The target is the THUMP domain of a probable tRNA sulfurtransferase from Sulfurisphaera tokodaii: KGDFSKLSKVFGIASFSPADVISFSKLQDIVDFVKNKYAEKVKGKKFAIRVRRVGKHNFTSLDAAKVIGSSLYPYSSGVDLENPEIEIHVDIRQDYAYVYDKV

The starting binder is an antibody Fv: VH: EVQLVESGGGLVQPGGSLRLSCAASGFKFKFYQMNWVRQAPGKGLEWVGEIEAESSGGTTHYAESVKGRFTISRDDSKNSLYLQMNSLKTEDTAVYYCARVAVLFSGGLSPNQRKNPWGQGTTVTVSS VL: DIVMTQTPLSLSVTPGQPASISCKSSQSLTLTDNLILLNWVLQKPGQSPQRLIYEASNRDSGVPDRFSGSGSGTDFTLKISRVEAEDVGVYYCMQTLGPPTFGQGTKLEIK

Computed backbone of the complex, before any changes:
């Protein structure tokens, strides 16, 4: 989980959520979790997915962002990579991931 | 309008080095993965490598043919992409393109953010 | 590396007639769900490449509707319903499931 007290005091820093940590064996495990967590939160909002990936996988950060984005898009007002109203972060490691957002 | 402009090509001897630049404009460069693709004279297209957006860790990946010899970097403050080419070989002779990769699928992106623009290319000739 | 094989390597087409280009991959290009990591790229004479089709079947903005992409798994097709003079160039399929690779290219000419 991130340290929000330090981030909240920096000028220009948007609000961050605490990170959830999840285990996964396949990309769909991450997709299901993110969809469940964020479908309601993206309602009426433009969003972006930011994926960071470390490890050996059969998918890239962009692949993950595409699949996660596709799963959330029907609930949202659309995607905006440059000026999202909610920014969803997924930090993927070998077999676990951190999931959090920034508003 | 989205534009990518490569520069830095030229004639170099085998074993030499060259640095290519790609200037980006018309979009927020830092949010996009960027690629280098090359085309040898009379041949098809060959991917050289990529660098992810900083929000994705800024990691690089390379074609096997250039690993250890080529290095991709970016400077988001200058909207610039770079290709440092070392230990050049005659088979590296090509037109080198920089390209922005579309980041999302299913049409959720605006047409401008979905675009996959390529630059006009810069020519590298490696010859004795 | 994923091998992309295009056929034919060359087409000569009378204006107004259809054209069809096949692309086969050495492995499935479906990542998960229905996300298919296959693109079609056109390089017109003297120009840099430009993408026409993304995710197997979606036209990029500004691409005429006479272009259509189809296919799944390992077999993909680009069709031009009525070829026009401006369609000349070399067409490449490209995958992005693994490190990107291109087909050999199909040169389209007007006869």

Residues are numbered sequentially along each chain, not by an antibody scheme. The site comprises a target helix carrying D63, K66, V67 and S70, a strand carrying R50 and V51, and a loop that includes V79 to N83. The heavy chain holds the strand and loop and reaches the helix, where light-chain CDR-L1 also rests. Every structure and binding effect described here is computed, not measured.

The first mutant changes Y to M at heavy-chain position 32 and T to Y at light-chain position 32. Predicted binding is sharply reduced. In CDR-H1, methionine still lies against target L81 and E82 but cannot supply tyrosine's hydrogen bond to E82. The new CDR-L1 tyrosine meets target S70 and S71, where threonine only grazed V67. The lost bond is a plausible cause, though either edit could contribute.

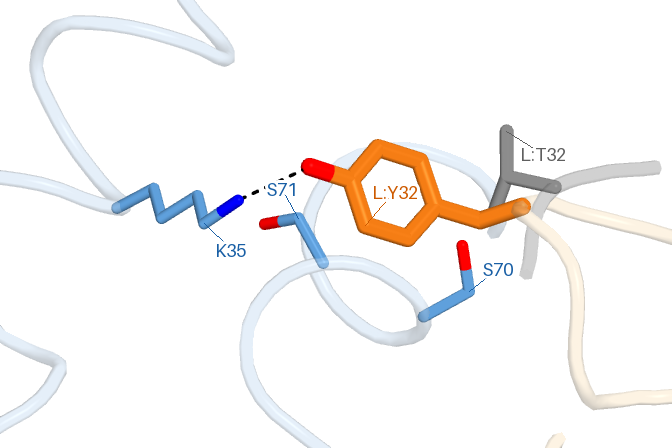
T (gray) to Y (orange) at light-chain position 32, with target K35, S70 and S71 (blue) and the old binder laid onto the new pose. Here and below, any dashes link polar atoms that lie close in one sampled model; a bond that most other predictions lack is treated as absent in the text.

Again from the starting design, a mutant combines Y to R at heavy-chain position 32, S to L at heavy-chain position 55 and L to V at light-chain position 97. The set is predicted to be damaging. Arginine keeps contact with target L81 but, despite its complementary charge, loses E82. Leucine rests on target R50 as serine did, and valine's backbone gains a hydrogen bond to target K66. Both replacements of heavy-chain Y32 forfeit the bond to E82, suggesting that its hydroxyl matters.

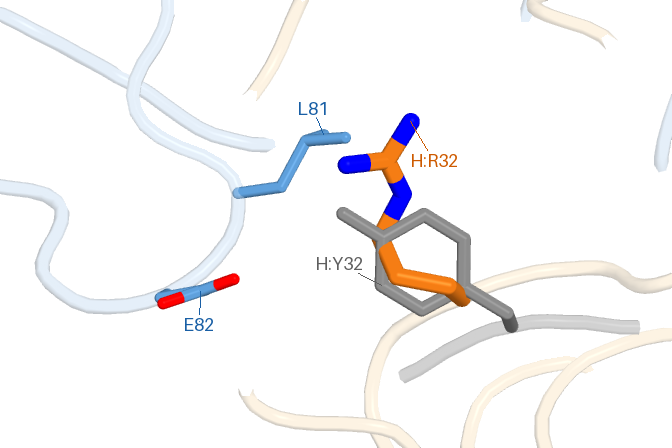
Y to R at heavy-chain position 32, with target L81 and E82.

With L to W at heavy-chain position 104, Q to W at heavy-chain position 113 and L to I at light-chain position 31, predicted binding is reduced. In CDR-H3, W104 trades target A65 and V79 for K66, while W113 loses glutamine's hydrogen bonds to target D80 and the L81 backbone. Light-chain I31 shifts from target D63 and V67 to S70. The backbone bond between heavy-chain G108 and target V79 also disappears, so the bulky rings may displace CDR-H3.

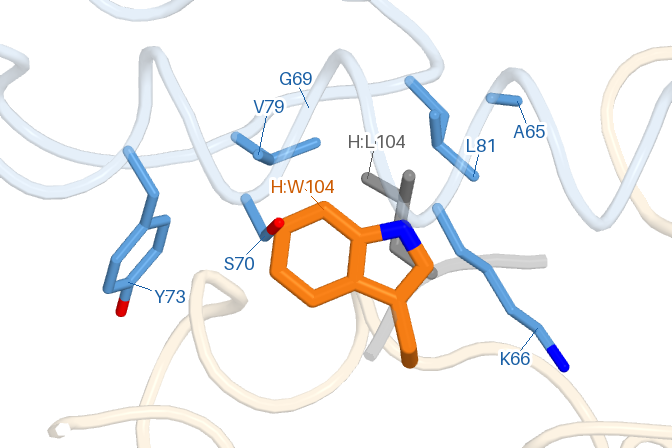
L to W at heavy-chain position 104, with target residues including A65, K66 and V79.

The next mutant makes two light-chain edits, L to E at position 37 and G to L at position 98. Predicted binding is improved. Where leucine scarcely reached the helix, E37 forms a salt bridge with target K66, although it also sits near the like-charged D63. In CDR-L3, L98 gains contact with target T60, which glycine lacked. Either could explain the gain, and both carry forward in what is now the current lead.

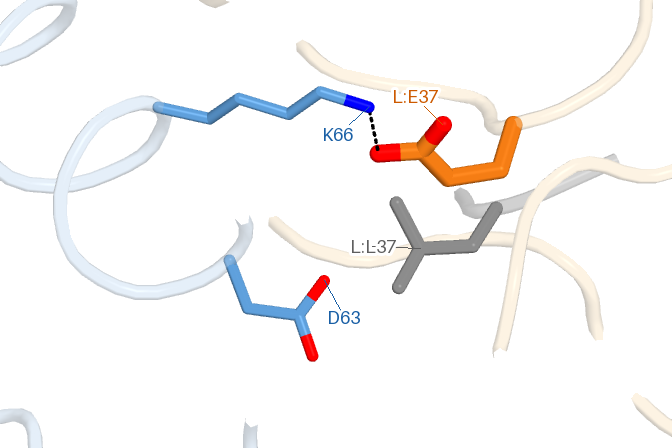
L to E at light-chain position 37, with target D63 and K66.

Changing Q to Y at heavy-chain position 113 and L to Y at light-chain position 31 is predicted to be damaging. Y113 still touches target L81 but loses the hydrogen bonds to the loop, and heavy-chain G108 again lets go of target V79. Light-chain Y31 leaves target D63, K66 and V67 for N58 and F59. An aromatic ring seems a poor substitute for glutamine's slender amide, which can both donate and accept hydrogen bonds.

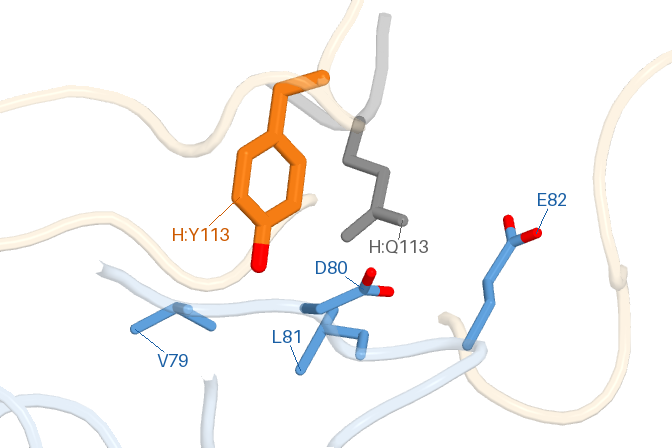
Q to Y at heavy-chain position 113, with target V79, D80, L81 and E82.

Two heavy-chain edits, S to T at position 56 and L to Q at position 104, leave predicted binding essentially unchanged. In CDR-H2, threonine gives up serine's hydrogen bond to the target V51 backbone. Q104 exchanges target A65 and K66 for I49, V79 and L81, bonding to the I49 backbone. Gains and losses may cancel, and neither edit is kept.

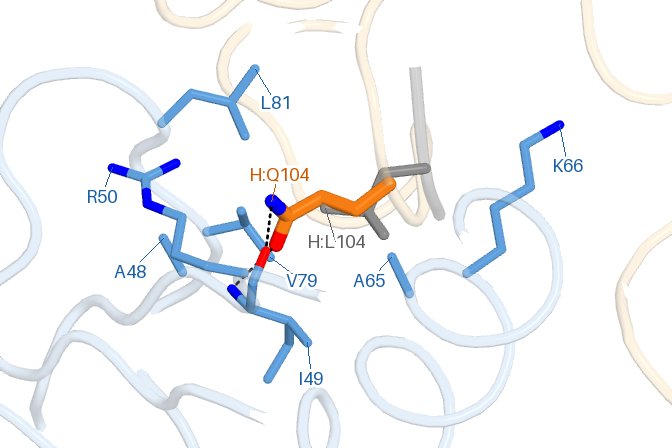
L to Q at heavy-chain position 104, with target residues including I49, A65, V79 and L81.

Another mutant pairs F to L at heavy-chain position 105 with L to E at light-chain position 35, and predicted binding is reduced. Phenylalanine spans target G69, S70 and Y73, whereas the smaller leucine meets G69 and V79. Glutamate touches target V67 and hydrogen-bonds to S70 but abandons K66. The new bond may not repay the nonpolar contact lost along the helix.

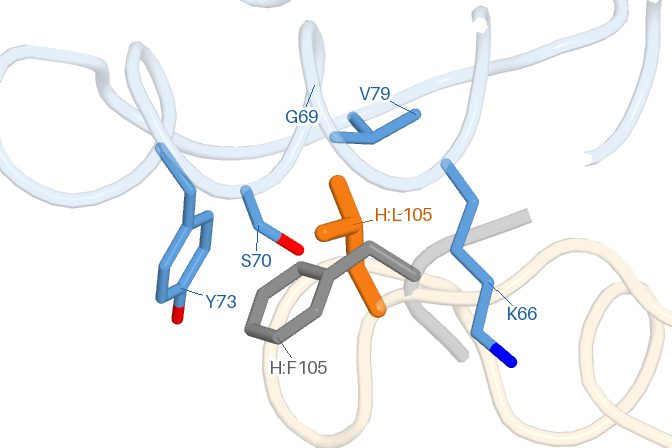
F to L at heavy-chain position 105, with target K66, G69, S70, Y73 and V79.

In the heavy chain, L to I at position 104 with G to I at position 108 is predicted to be damaging. I104 loses target A65 and only brushes K66, while I108 loses the backbone bond to target V79. Heavy-chain F105 also slips off target S70 and Y73. Isoleucine branches close to the backbone and may restrict the shapes CDR-H3 can adopt.

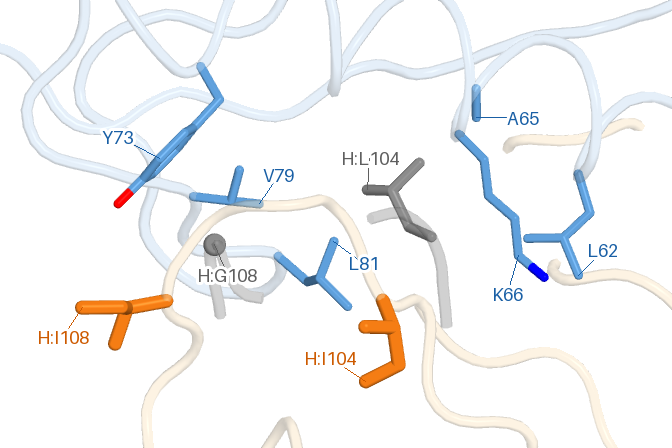
G to I at heavy-chain position 108 and L to I at position 104, with target residues including K66, Y73 and V79.

A further mutant joins V to T at heavy-chain position 103 with N to S at light-chain position 34 and L to R at light-chain position 97. The combination is predicted to be advantageous. T103 moves from target L81 to L62, heavy-chain L104 gains target A48 and I49, and heavy-chain Q113 gains target E82. The edited light-chain residues make only glancing contact. Because the salt bridge to target K66 and the backbone bond to V79 both vanish, the contacts do not clearly explain the gain. This mutant becomes the current lead.

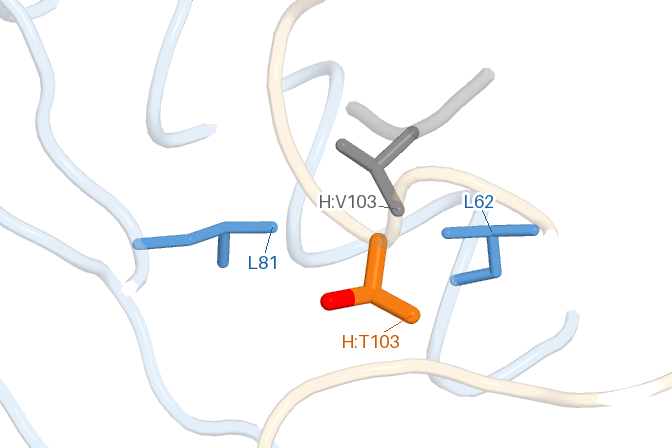
V to T at heavy-chain position 103, with target L62 and L81.

After the heavy-chain edits A to K at position 102 and G to Q at position 108, predicted binding is reduced. The longer side chains settle against target L62 and Y73, respectively, which their predecessors only skimmed, and the salt bridge to K66 returns. However, heavy-chain T103 loses target L62, and L104 loses target A48 and I49. Added bulk may disturb neighboring residues in CDR-H3.

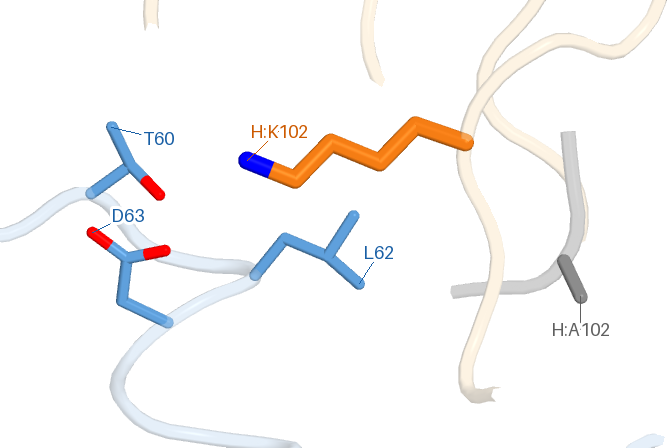
A to K at heavy-chain position 102, with target T60, L62 and D63 and the old binder laid onto the new pose.

The light-chain edits S to T at position 34 and E to D at position 37 are predicted to be tolerated. Position 34 loses only a marginal contact with target S70, and aspartate stays near target D63 as glutamate did. These conservative edits bring no clear gain, so the current lead stands.

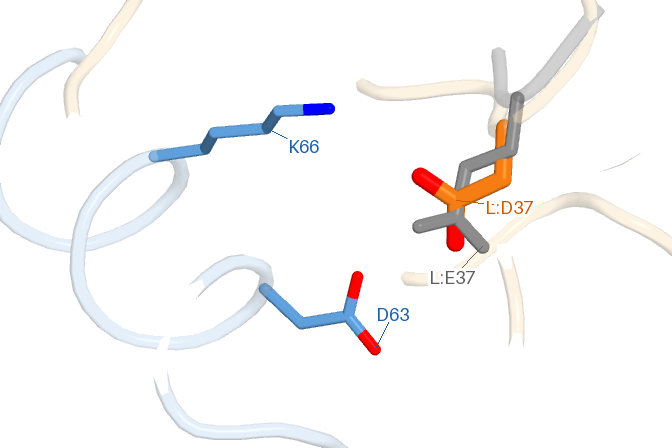
E to D at light-chain position 37, with target D63 and K66.

Also in the light chain, L to T at position 31 and L to R at position 35 together reduce predicted binding. Threonine loses leucine's contact with target D63. Arginine loses target V67 and brings a positive charge beside K66. Repulsion and poorer packing may outweigh the backbone hydrogen bonds gained elsewhere.

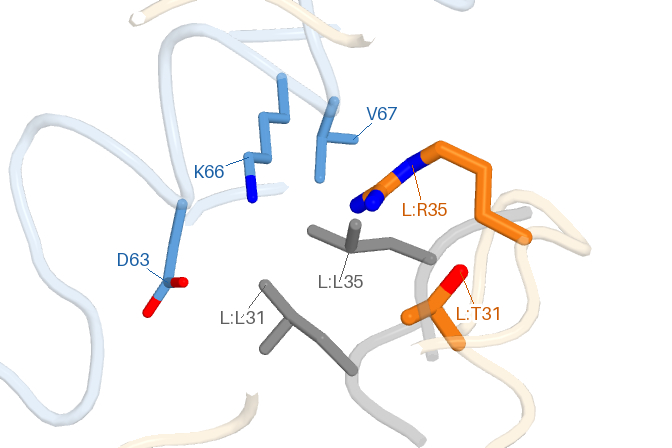
L to R at light-chain position 35 and L to T at position 31, with target D63, K66 and V67.

When L to G at heavy-chain position 104 accompanies T to N at light-chain position 30, predicted binding is improved. Glycine surrenders leucine's contacts with target A48, I49, A65 and V79 and only grazes L81, yet heavy-chain G108 regains its backbone bond to V79. Glycine's flexibility may let CDR-H3 settle more comfortably. Light-chain position 30 has no lasting target contact before or after, though an indirect effect remains possible. Both edits enter the current lead.

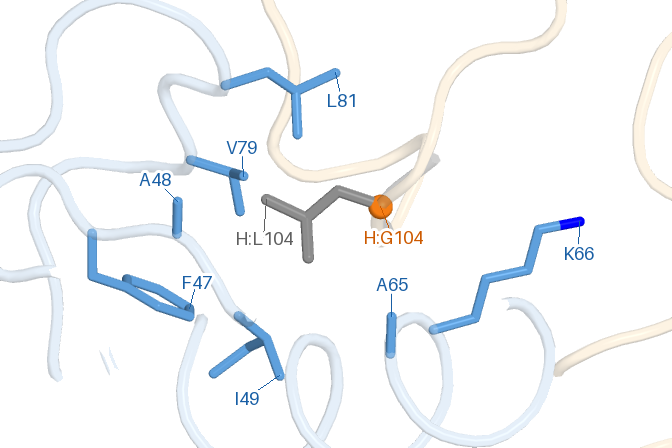
L to G at heavy-chain position 104, with target residues including A48, I49, A65, V79 and L81.

The next mutant carries G to K at heavy-chain position 104, G to M at heavy-chain position 107 and L to I at light-chain position 35. It is predicted to be severely damaging. Lysine gains target A65, methionine loses glycine's faint contact with target Y73, and isoleucine keeps target K66 and V67. These modest changes do not explain so large an effect, but removing two glycines may strain CDR-H3.

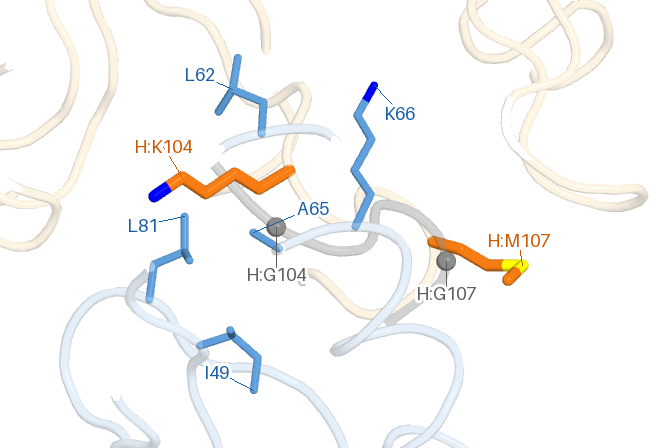
G to K at heavy-chain position 104 and G to M at position 107, with target I49, L62, A65, K66 and L81.

The best design overall therefore carries heavy-chain T103 and G104 with light-chain N30, S34, E37, R97 and L98. Its predicted binding is greatly improved over the start, and its interface is modelled with confidence.

Its sequence is: VH: EVQLVESGGGLVQPGGSLRLSCAASGFKFKFYQMNWVRQAPGKGLEWVGEIEAESSGGTTHYAESVKGRFTISRDDSKNSLYLQMNSLKTEDTAVYYCARVATGFSGGLSPNQRKNPWGQGTTVTVSS VL: DIVMTQTPLSLSVTPGQPASISCKSSQSLNLTDSLIELNWVLQKPGQSPQRLIYEASNRDSGVPDRFSGSGSGTDFTLKISRVEAEDVGVYYCMQTRLPPTFGQGTKLEIK

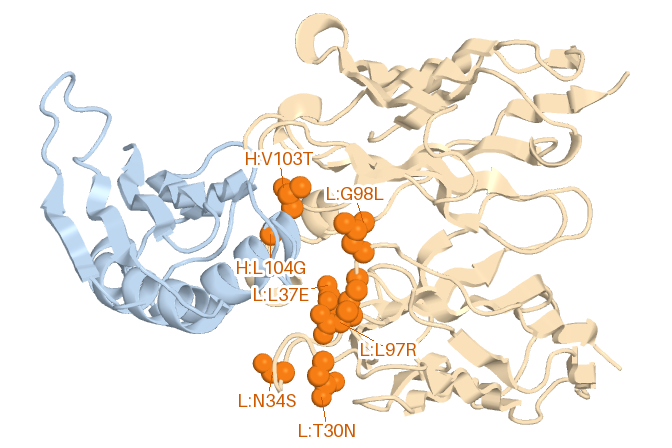
The final complex, with the target pale blue, the binder pale orange and side chains that differ from the start as orange spheres.

Against this target, the predictions favor hydrogen bonds to the V79 to N83 loop from heavy-chain K28, the Y32 hydroxyl, the Q113 amide and the G108 backbone, supported by nonpolar F31 and L109. Heavy-chain S55 and S56 meet the strand. Along the helix, they favor aromatic heavy-chain F105 and leucines at light-chain positions 31 and 35, with an acidic residue at light-chain position 37 and light-chain L98 against target T60. Since the edits come in groups, individual preferences remain inferences. The predictions argue against aromatic rings at heavy-chain position 113, either charge at light-chain position 35, and crowding CDR-H3, which fares best with glycines at positions 104, 107 and 108.